The target is an RsaL-like HTH domain-containing protein from Pseudogulbenkiania sp.

Target sequence: MSDQHQHRRTLFVAGDMRALRRSMGLNQADFWGAVSITQSAGSRYESGRRTPQPILELVRLIHVEGIKLAQLQREHVLEEMREAA

Starting antibody Fv, with heavy (HC) and light (LC) chains each numbered sequentially: VH: DVQLQESGPSLVKPSQTLSLTCSVTGDSITSAIWSWIRKFPGNRLEYMGYVRYDGNIYYNPSLKSRISITRDTSKNQYYLDLNSVTTEDTATYYCANYGGEYWGQGTLVTVSA VL: DIVLTQSPATLSVTPGNSVSLSCRASQSVRDDLHWYQQKSHESPRLLIKFASQLQSGIPSRFSGSGSGTDFTLSINSVETEDFGMYFCQQSYTKLVTFGGGTKLEIK

Predicted starting complex, target first:
Amino acid sequence: MSDQHQHRRTLFVAGDMRALRRSMGLNQADFWGAVSITQSAGSRYESGRRTPQPILELVRLIHVEGIKLAQLQREHVLEEMREAA
Amino acid sequence: DVQLQESGPSLVKPSQTLSLTCSVTGDSITSAIWSWIRKFPGNRLEYMGYVRYDGNIYYNPSLKSRISITRDTSKNQYYLDLNSVTTEDTATYYCANYGGEYWGQGTLVTVSA
Amino acid sequence: DIVLTQSPATLSVTPGNSVSLSCRASQSVRDDLHWYQQKSHESPRLLIKFASQLQSGIPSRFSGSGSGTDFTLSINSVETEDFGMYFCQQSYTKLVTFGGGTKLEIK
């Protein structure tokens, strides 16, 4: 585990989403947009609104663990659904 | 819509405890961080402390020996107790969420013999 | 404690003109600087958060800029309802602090 990944994990476990985002050099629109959250909603989470658990899990998977949503083979799944008919 | 309302006495004698309630409607107090702020005569604002959604509390160090903030999640209320008040505690007291988006209307508390 | 110094203490303006209000922090607060308006007999109203983010429902004639120690609230074409007190607030440290305020009044 790299020093960067450990630092992100520490900030995430501490619940400090603003510090986590800053450590990655991302603005709010990019950080929260990566988990399908608007900039304005992300701003509220950073200013004291509790972040809902599903959103926290997406933040963990995408920003801390580095899972890329584009790695999901969405077209492949849609092709399989068409063929199964 | 989120609404906050302070309630409590408007007059408190020196050396007594100032006790205020903030009633929150339109939101759960477990969904945000909630604050007590006061405004002195002369327009000086002081952040007194806040309680987090997980129950952890922060107190302004200048008040640490005298202040207590608590909450009752079943009533959706949080509270301020300020012990051993003096006339210098005369101020308008506000409850607000930490981000400052929602404020109560404020309650003037006068400390006078 | 982080001290926020607002200047000027009083700013007189004719409606229609533009103004800038200054807030200077005693040490860097990055962009954790917020602006409030408070009119007589009202509660504070959040205008700008995180230095430059316009709060929902606030007219676009308000804008904020700056980072670190020097921050500016700008009001383009001041309207009569804009007169009142303006406060900056930092949330960089656990001990949240406010500036001393700027009174915006009609010239």

All structures and binding effects here are predicted by computer, not measured at the bench.

Q: What does HC Ala32Asp do in CDR-H1?

A: Predicted affinity increases, making this variant the incumbent. Both residues only graze target Gly48, Arg49 and Arg50, so direct contacts don't explain the gain. A negative charge may simply suit this arginine-rich loop.

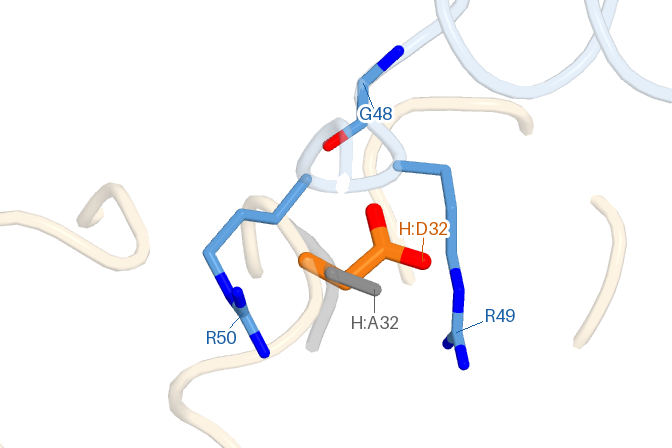
HC Ala32Asp beside target Gly48, Arg49 and Arg50, with the old side chain gray, the new one orange and target residues blue. The close-ups each come from a single predicted structure, whose polar contacts are dashed; the discussion ignores those that don't recur across predictions.

Q: How does HC Ser31Gln + HC Glu101Gln + LC Asp31Gln + LC Lys49Ala fare?

A: Predicted binding is far weaker. The variant cannot be placed reliably, so its contacts are unknown. LC Asp31 forms salt bridges with target Arg18 and Arg22 in the incumbent, making its lost charge one suspect.

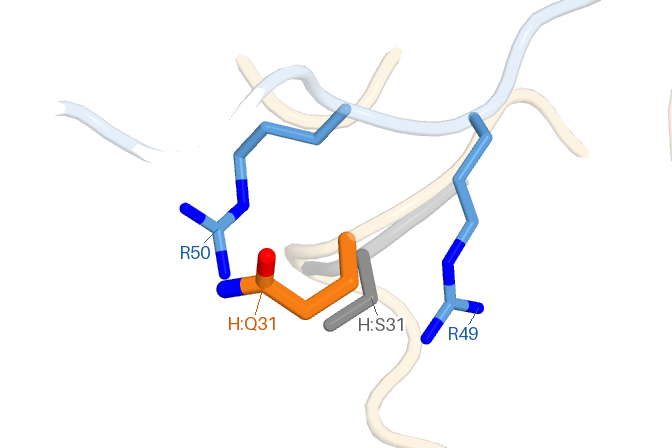
HC Ser31Gln near target Arg49 and Arg50, with the variant overlaid on the earlier pose.

Q: What about HC Ser31Gly + LC Arg30Tyr?

A: The predicted effect is negative. Glycine keeps the backbone hydrogen bond to target Arg50. Tyrosine removes a like charge beside target Arg22 but gives up the packing there. Although other contacts appear, LC Asp31 loses its salt bridge to target Arg18.

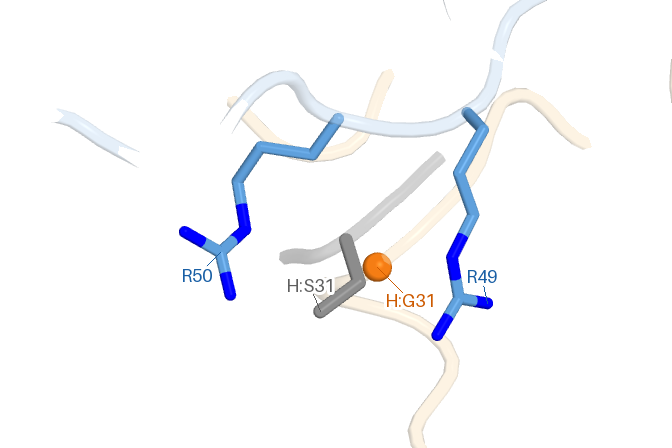
HC Ser31Gly beside target Arg49 and Arg50.

Q: What comes of HC Ser31Gln + LC Phe50Tyr?

A: The pair is superior by the score and becomes the incumbent. Glutamine preserves the backbone bond to target Arg50. In CDR-L2, tyrosine still rests against target Arg18 and Ser47 and now hydrogen-bonds to the backbone of target Glu46. Its hydroxyl plausibly helps, though neither mutation is tested alone.

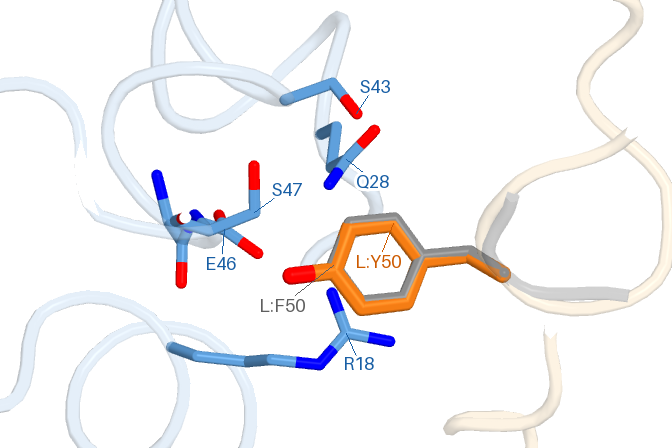
LC Phe50Tyr among target Arg18, Glu46 and Ser47.

Q: What happens with HC Tyr53His in CDR-H2?

A: Predicted affinity decreases sharply. Histidine keeps the packing against target Arg50 and adds a hydrogen bond to the backbone of target Gly48, so local contacts don't explain the drop. Elsewhere, HC Glu101 loses its salt bridge to target Arg44, which may matter more.

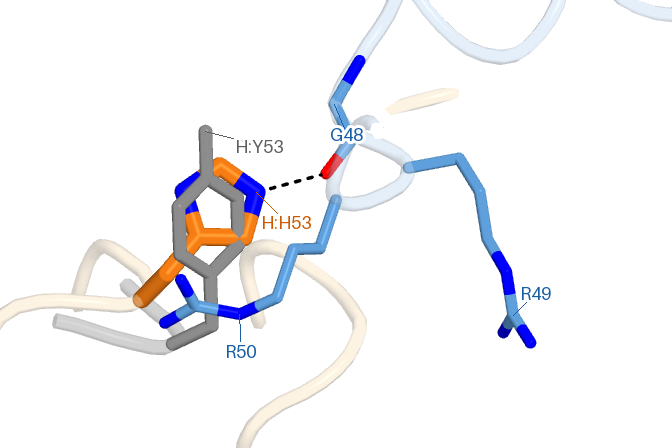
HC Tyr53His beside target Gly48, Arg49 and Arg50.

Q: And HC Tyr53His + LC Tyr92Leu?

A: This variant is far inferior by the score. Histidine still lies against target Arg50, and LC position 92 only brushes target Arg22 either way. However, backbone bonds from HC Ile33 to target Gly48 and HC Gly99 to target Ser47 vanish, along with the HC Glu101 salt bridge, suggesting a loosened heavy chain.

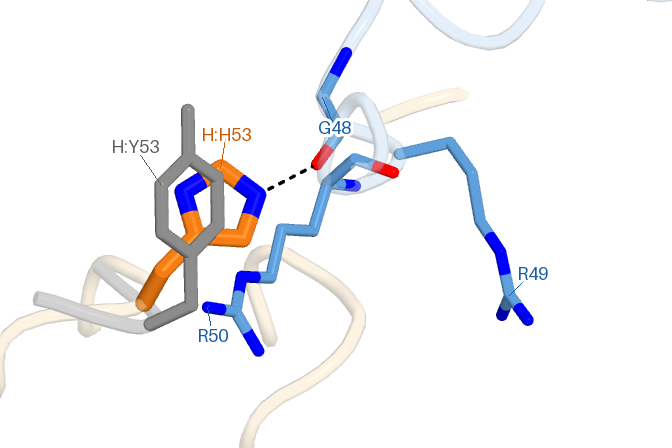
HC Tyr53His near target Gly48, Arg49 and Arg50.

Q: How does HC Thr30Glu do in CDR-H1?

A: Predicted binding is essentially unchanged, and the incumbent stays. Threonine hardly reaches target Arg50, while glutamate hydrogen-bonds to it through the backbone, with no salt bridge from the new charge.

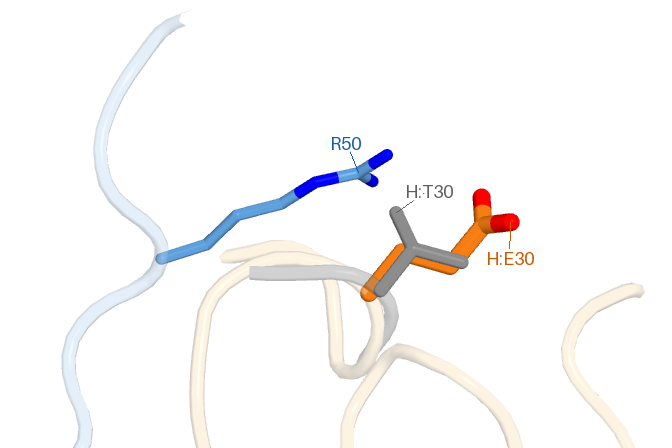
HC Thr30Glu beside target Arg50.

Q: Where does HC Tyr53Phe + LC Asp32Leu lead?

A: The predicted effect is strongly negative. Phenylalanine maintains contact with target Arg50, but uncharged leucine in CDR-L1 forfeits the salt bridges to target Arg18 and Arg22 and finds no lasting partner. The HC Ile33 and Gly99 backbone bonds and the HC Glu101 salt bridge go too.

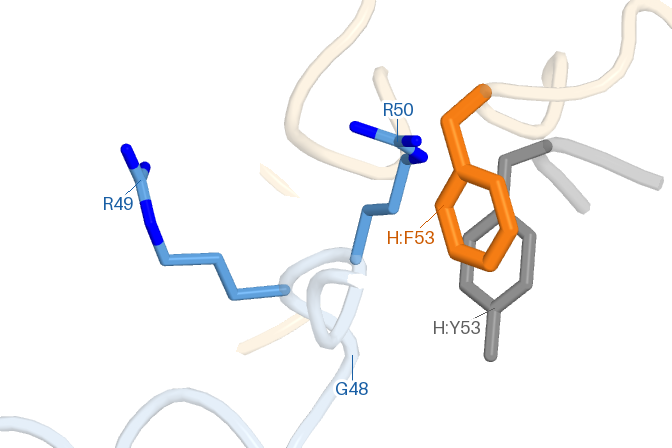
HC Tyr53Phe beside target Gly48, Arg49 and Arg50.

Q: What about HC Tyr53His + HC Tyr102Ser?

A: Predicted binding is much weaker. In the incumbent, HC Tyr53 leans on target Arg50 and HC Tyr102 skims target Arg44. The variant has no trustworthy pose, so contacts cannot explain the loss.

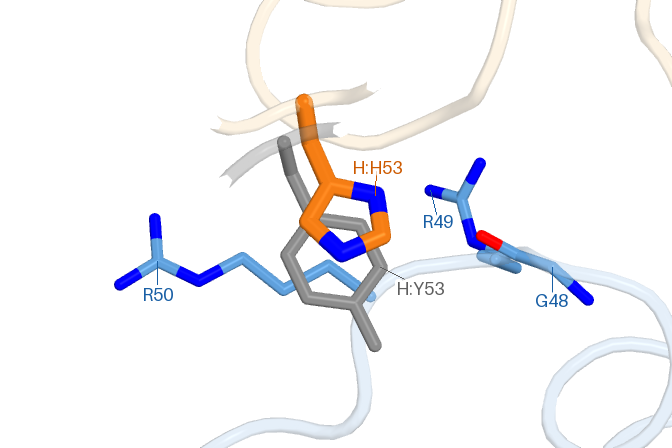
HC Tyr53His with target Gly48, Arg49 and Arg50.

Q: What does HC Asp27Asn do in CDR-H1?

A: Predicted affinity decreases steeply. Aspartate forms a salt bridge with target Arg49, and with asparagine no reliable pose emerges. Since the side chains are similar in shape, charge is probably what counts.

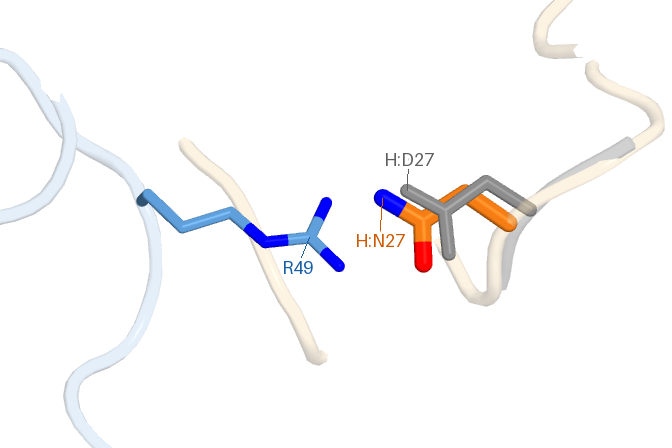
HC Asp27Asn near target Arg49, with the variant overlaid on the earlier pose.

Q: How does HC Ile33Ser + HC Tyr53His + HC Glu101Tyr + LC Tyr50Phe fare?

A: Predicted binding is stronger, and this becomes the incumbent. HC Ser33 keeps the backbone pairing with target Gly48 and also hydrogen-bonds to it through its hydroxyl. In CDR-H3, HC Tyr101 packs against target Arg44 in place of a salt bridge, while HC Asp32 switches its bridge from target Arg44 to Arg49. LC Phe50 shifts to target Gln28 and Ser43, and LC Asp31 releases target Arg18. HC His53, still against target Arg50, is apparently tolerated in this company. No mutation can be credited individually.

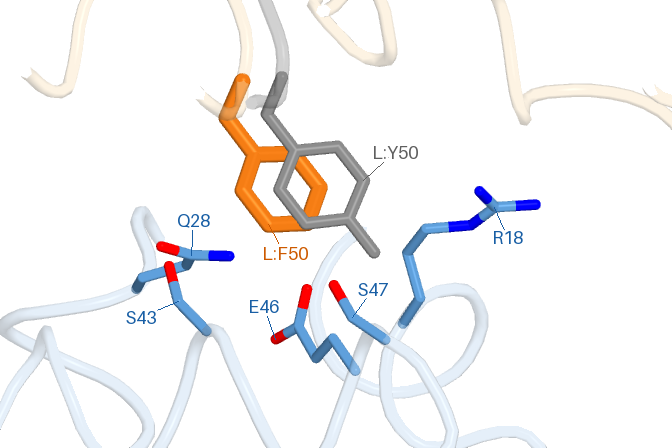
LC Tyr50Phe among target Arg18, Gln28, Ser43, Glu46 and Ser47.

Q: What happens with HC Tyr101Leu?

A: The predicted effect is strongly negative. Leucine still touches target Arg44, but hydrogen bonds from HC Tyr102 to that arginine and from the LC Tyr92 backbone to target Arg18 disappear. A restored bridge between HC Asp32 and target Arg44 apparently cannot compensate.

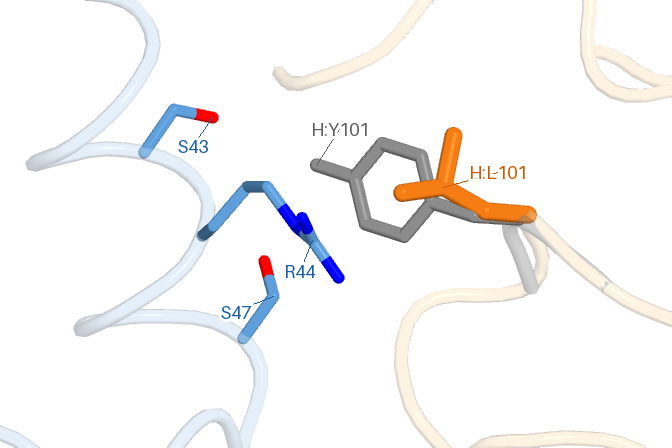
HC Tyr101Leu beside target Ser43, Arg44 and Ser47.

Q: And HC Tyr101Trp?

A: It is inferior by the score. The larger ring covers target Ser47 as well as Arg44, yet the same hydrogen bonds are lost as with leucine, as is that between LC Lys49 and target Ser47. Tyrosine may be the shape that best keeps its neighbors in place.

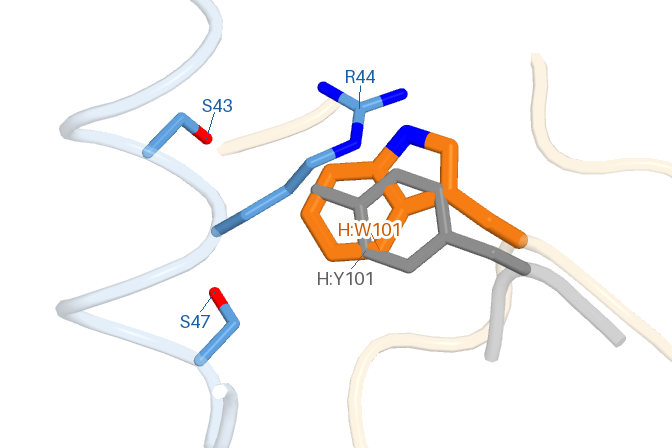
HC Tyr101Trp beside target Ser43, Arg44 and Ser47.

Q: What comes of HC Gln31Glu + HC Asp32Pro + HC Tyr98Ser + LC Tyr92Gly?

A: Predicted affinity decreases greatly. The old residues engage target Arg50, Arg49, Ser47 and Arg18, respectively. The variant docks differently, with HC Glu31 bridging to target Arg8 and HC Pro32 against target Met24 and His63, perhaps because too many anchors change at once.

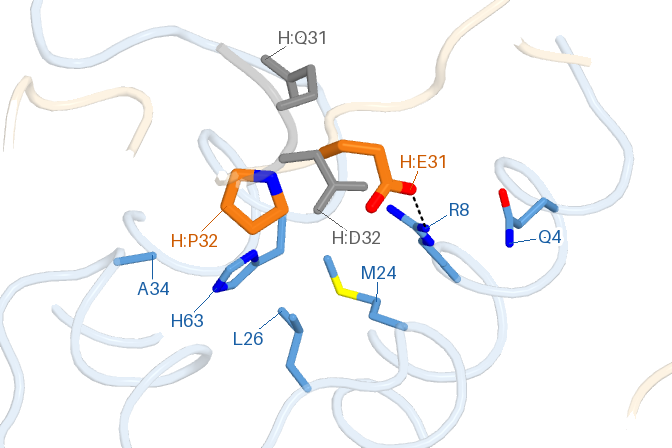
HC Asp32Pro + HC Gln31Glu near target Arg8, Met24 and His63, with the old binder overlaid on the new pose.

Q: Where does HC Tyr98His + HC Tyr101Ile + LC Ser91Thr + LC Tyr92Ile lead?

A: Predicted binding is weaker. HC His98 largely loses the packing against target Ser47. HC Ile101 still meets target Arg44, but HC Tyr102 again loses its bond there. In CDR-L3, LC Thr91 keeps its backbone bond to target Arg18, whereas LC Ile92 does not.

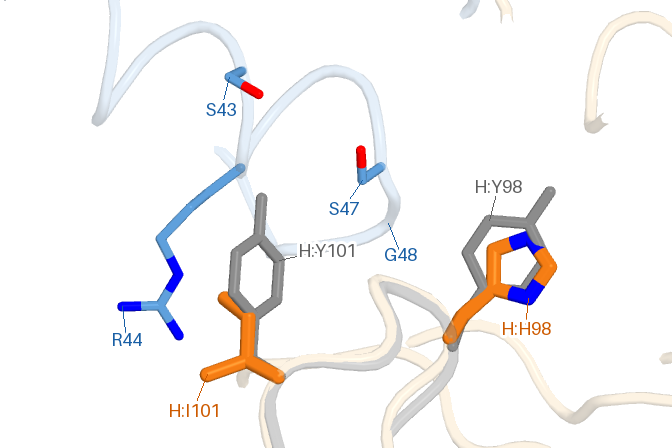
HC Tyr101Ile + HC Tyr98His near target Ser43, Arg44, Ser47 and Gly48.

Q: What about LC Arg30Trp + LC Ser91Asp?

A: The predicted effect is negative. Tryptophan lies against target Arg22 without the like charge, and aspartate replaces a backbone bond to target Arg18 with a salt bridge. Both look sensible, so the contacts explain little, though LC Tyr92 loses its backbone bond to target Arg18.

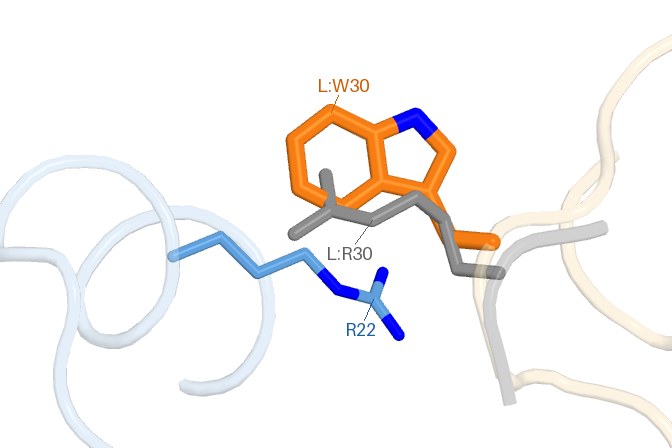
LC Arg30Trp beside target Arg22.

The best design carries HC Ser31Gln + HC Ala32Asp + HC Ile33Ser + HC Tyr53His + HC Glu101Tyr, with the light chain back at its starting sequence. Its modelled interface is confident, and its predicted binding is far stronger than the starting design's.

Final sequence: VH: DVQLQESGPSLVKPSQTLSLTCSVTGDSITQDSWSWIRKFPGNRLEYMGYVRHDGNIYYNPSLKSRISITRDTSKNQYYLDLNSVTTEDTATYYCANYGGYYWGQGTLVTVSA VL: DIVLTQSPATLSVTPGNSVSLSCRASQSVRDDLHWYQQKSHESPRLLIKFASQLQSGIPSRFSGSGSGTDFTLSINSVETEDFGMYFCQQSYTKLVTFGGGTKLEIK

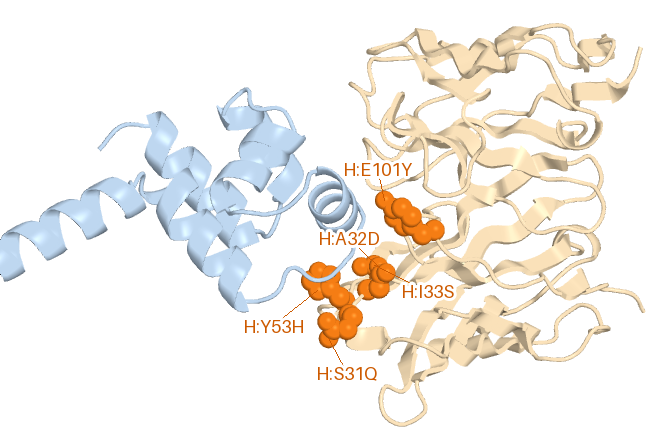
The final complex, with the target pale blue, the binder pale orange and side chains that differ from the start as orange spheres.

The predictions favor aspartates facing this target's arginines: HC Asp27 and Asp32 at target Arg49, LC Asp31 at target Arg22, and LC Asp32 at target Arg18 and Arg22. They also favor backbone pairing of HC Gln31, Ser33 and Gly99 with target Arg50, Gly48 and Ser47, and backbone bonds from LC Ser91 and Tyr92 to target Arg18. Around target Arg44 and Ser47, the preferred arrangement uses tyrosines at HC positions 98, 101 and 102, with the clearest evidence at 101. The predictions argue against neutralizing those aspartates, putting aliphatic or bulkier residues at HC position 101, introducing HC His53 by itself, and gaining one contact at the expense of surrounding hydrogen bonds.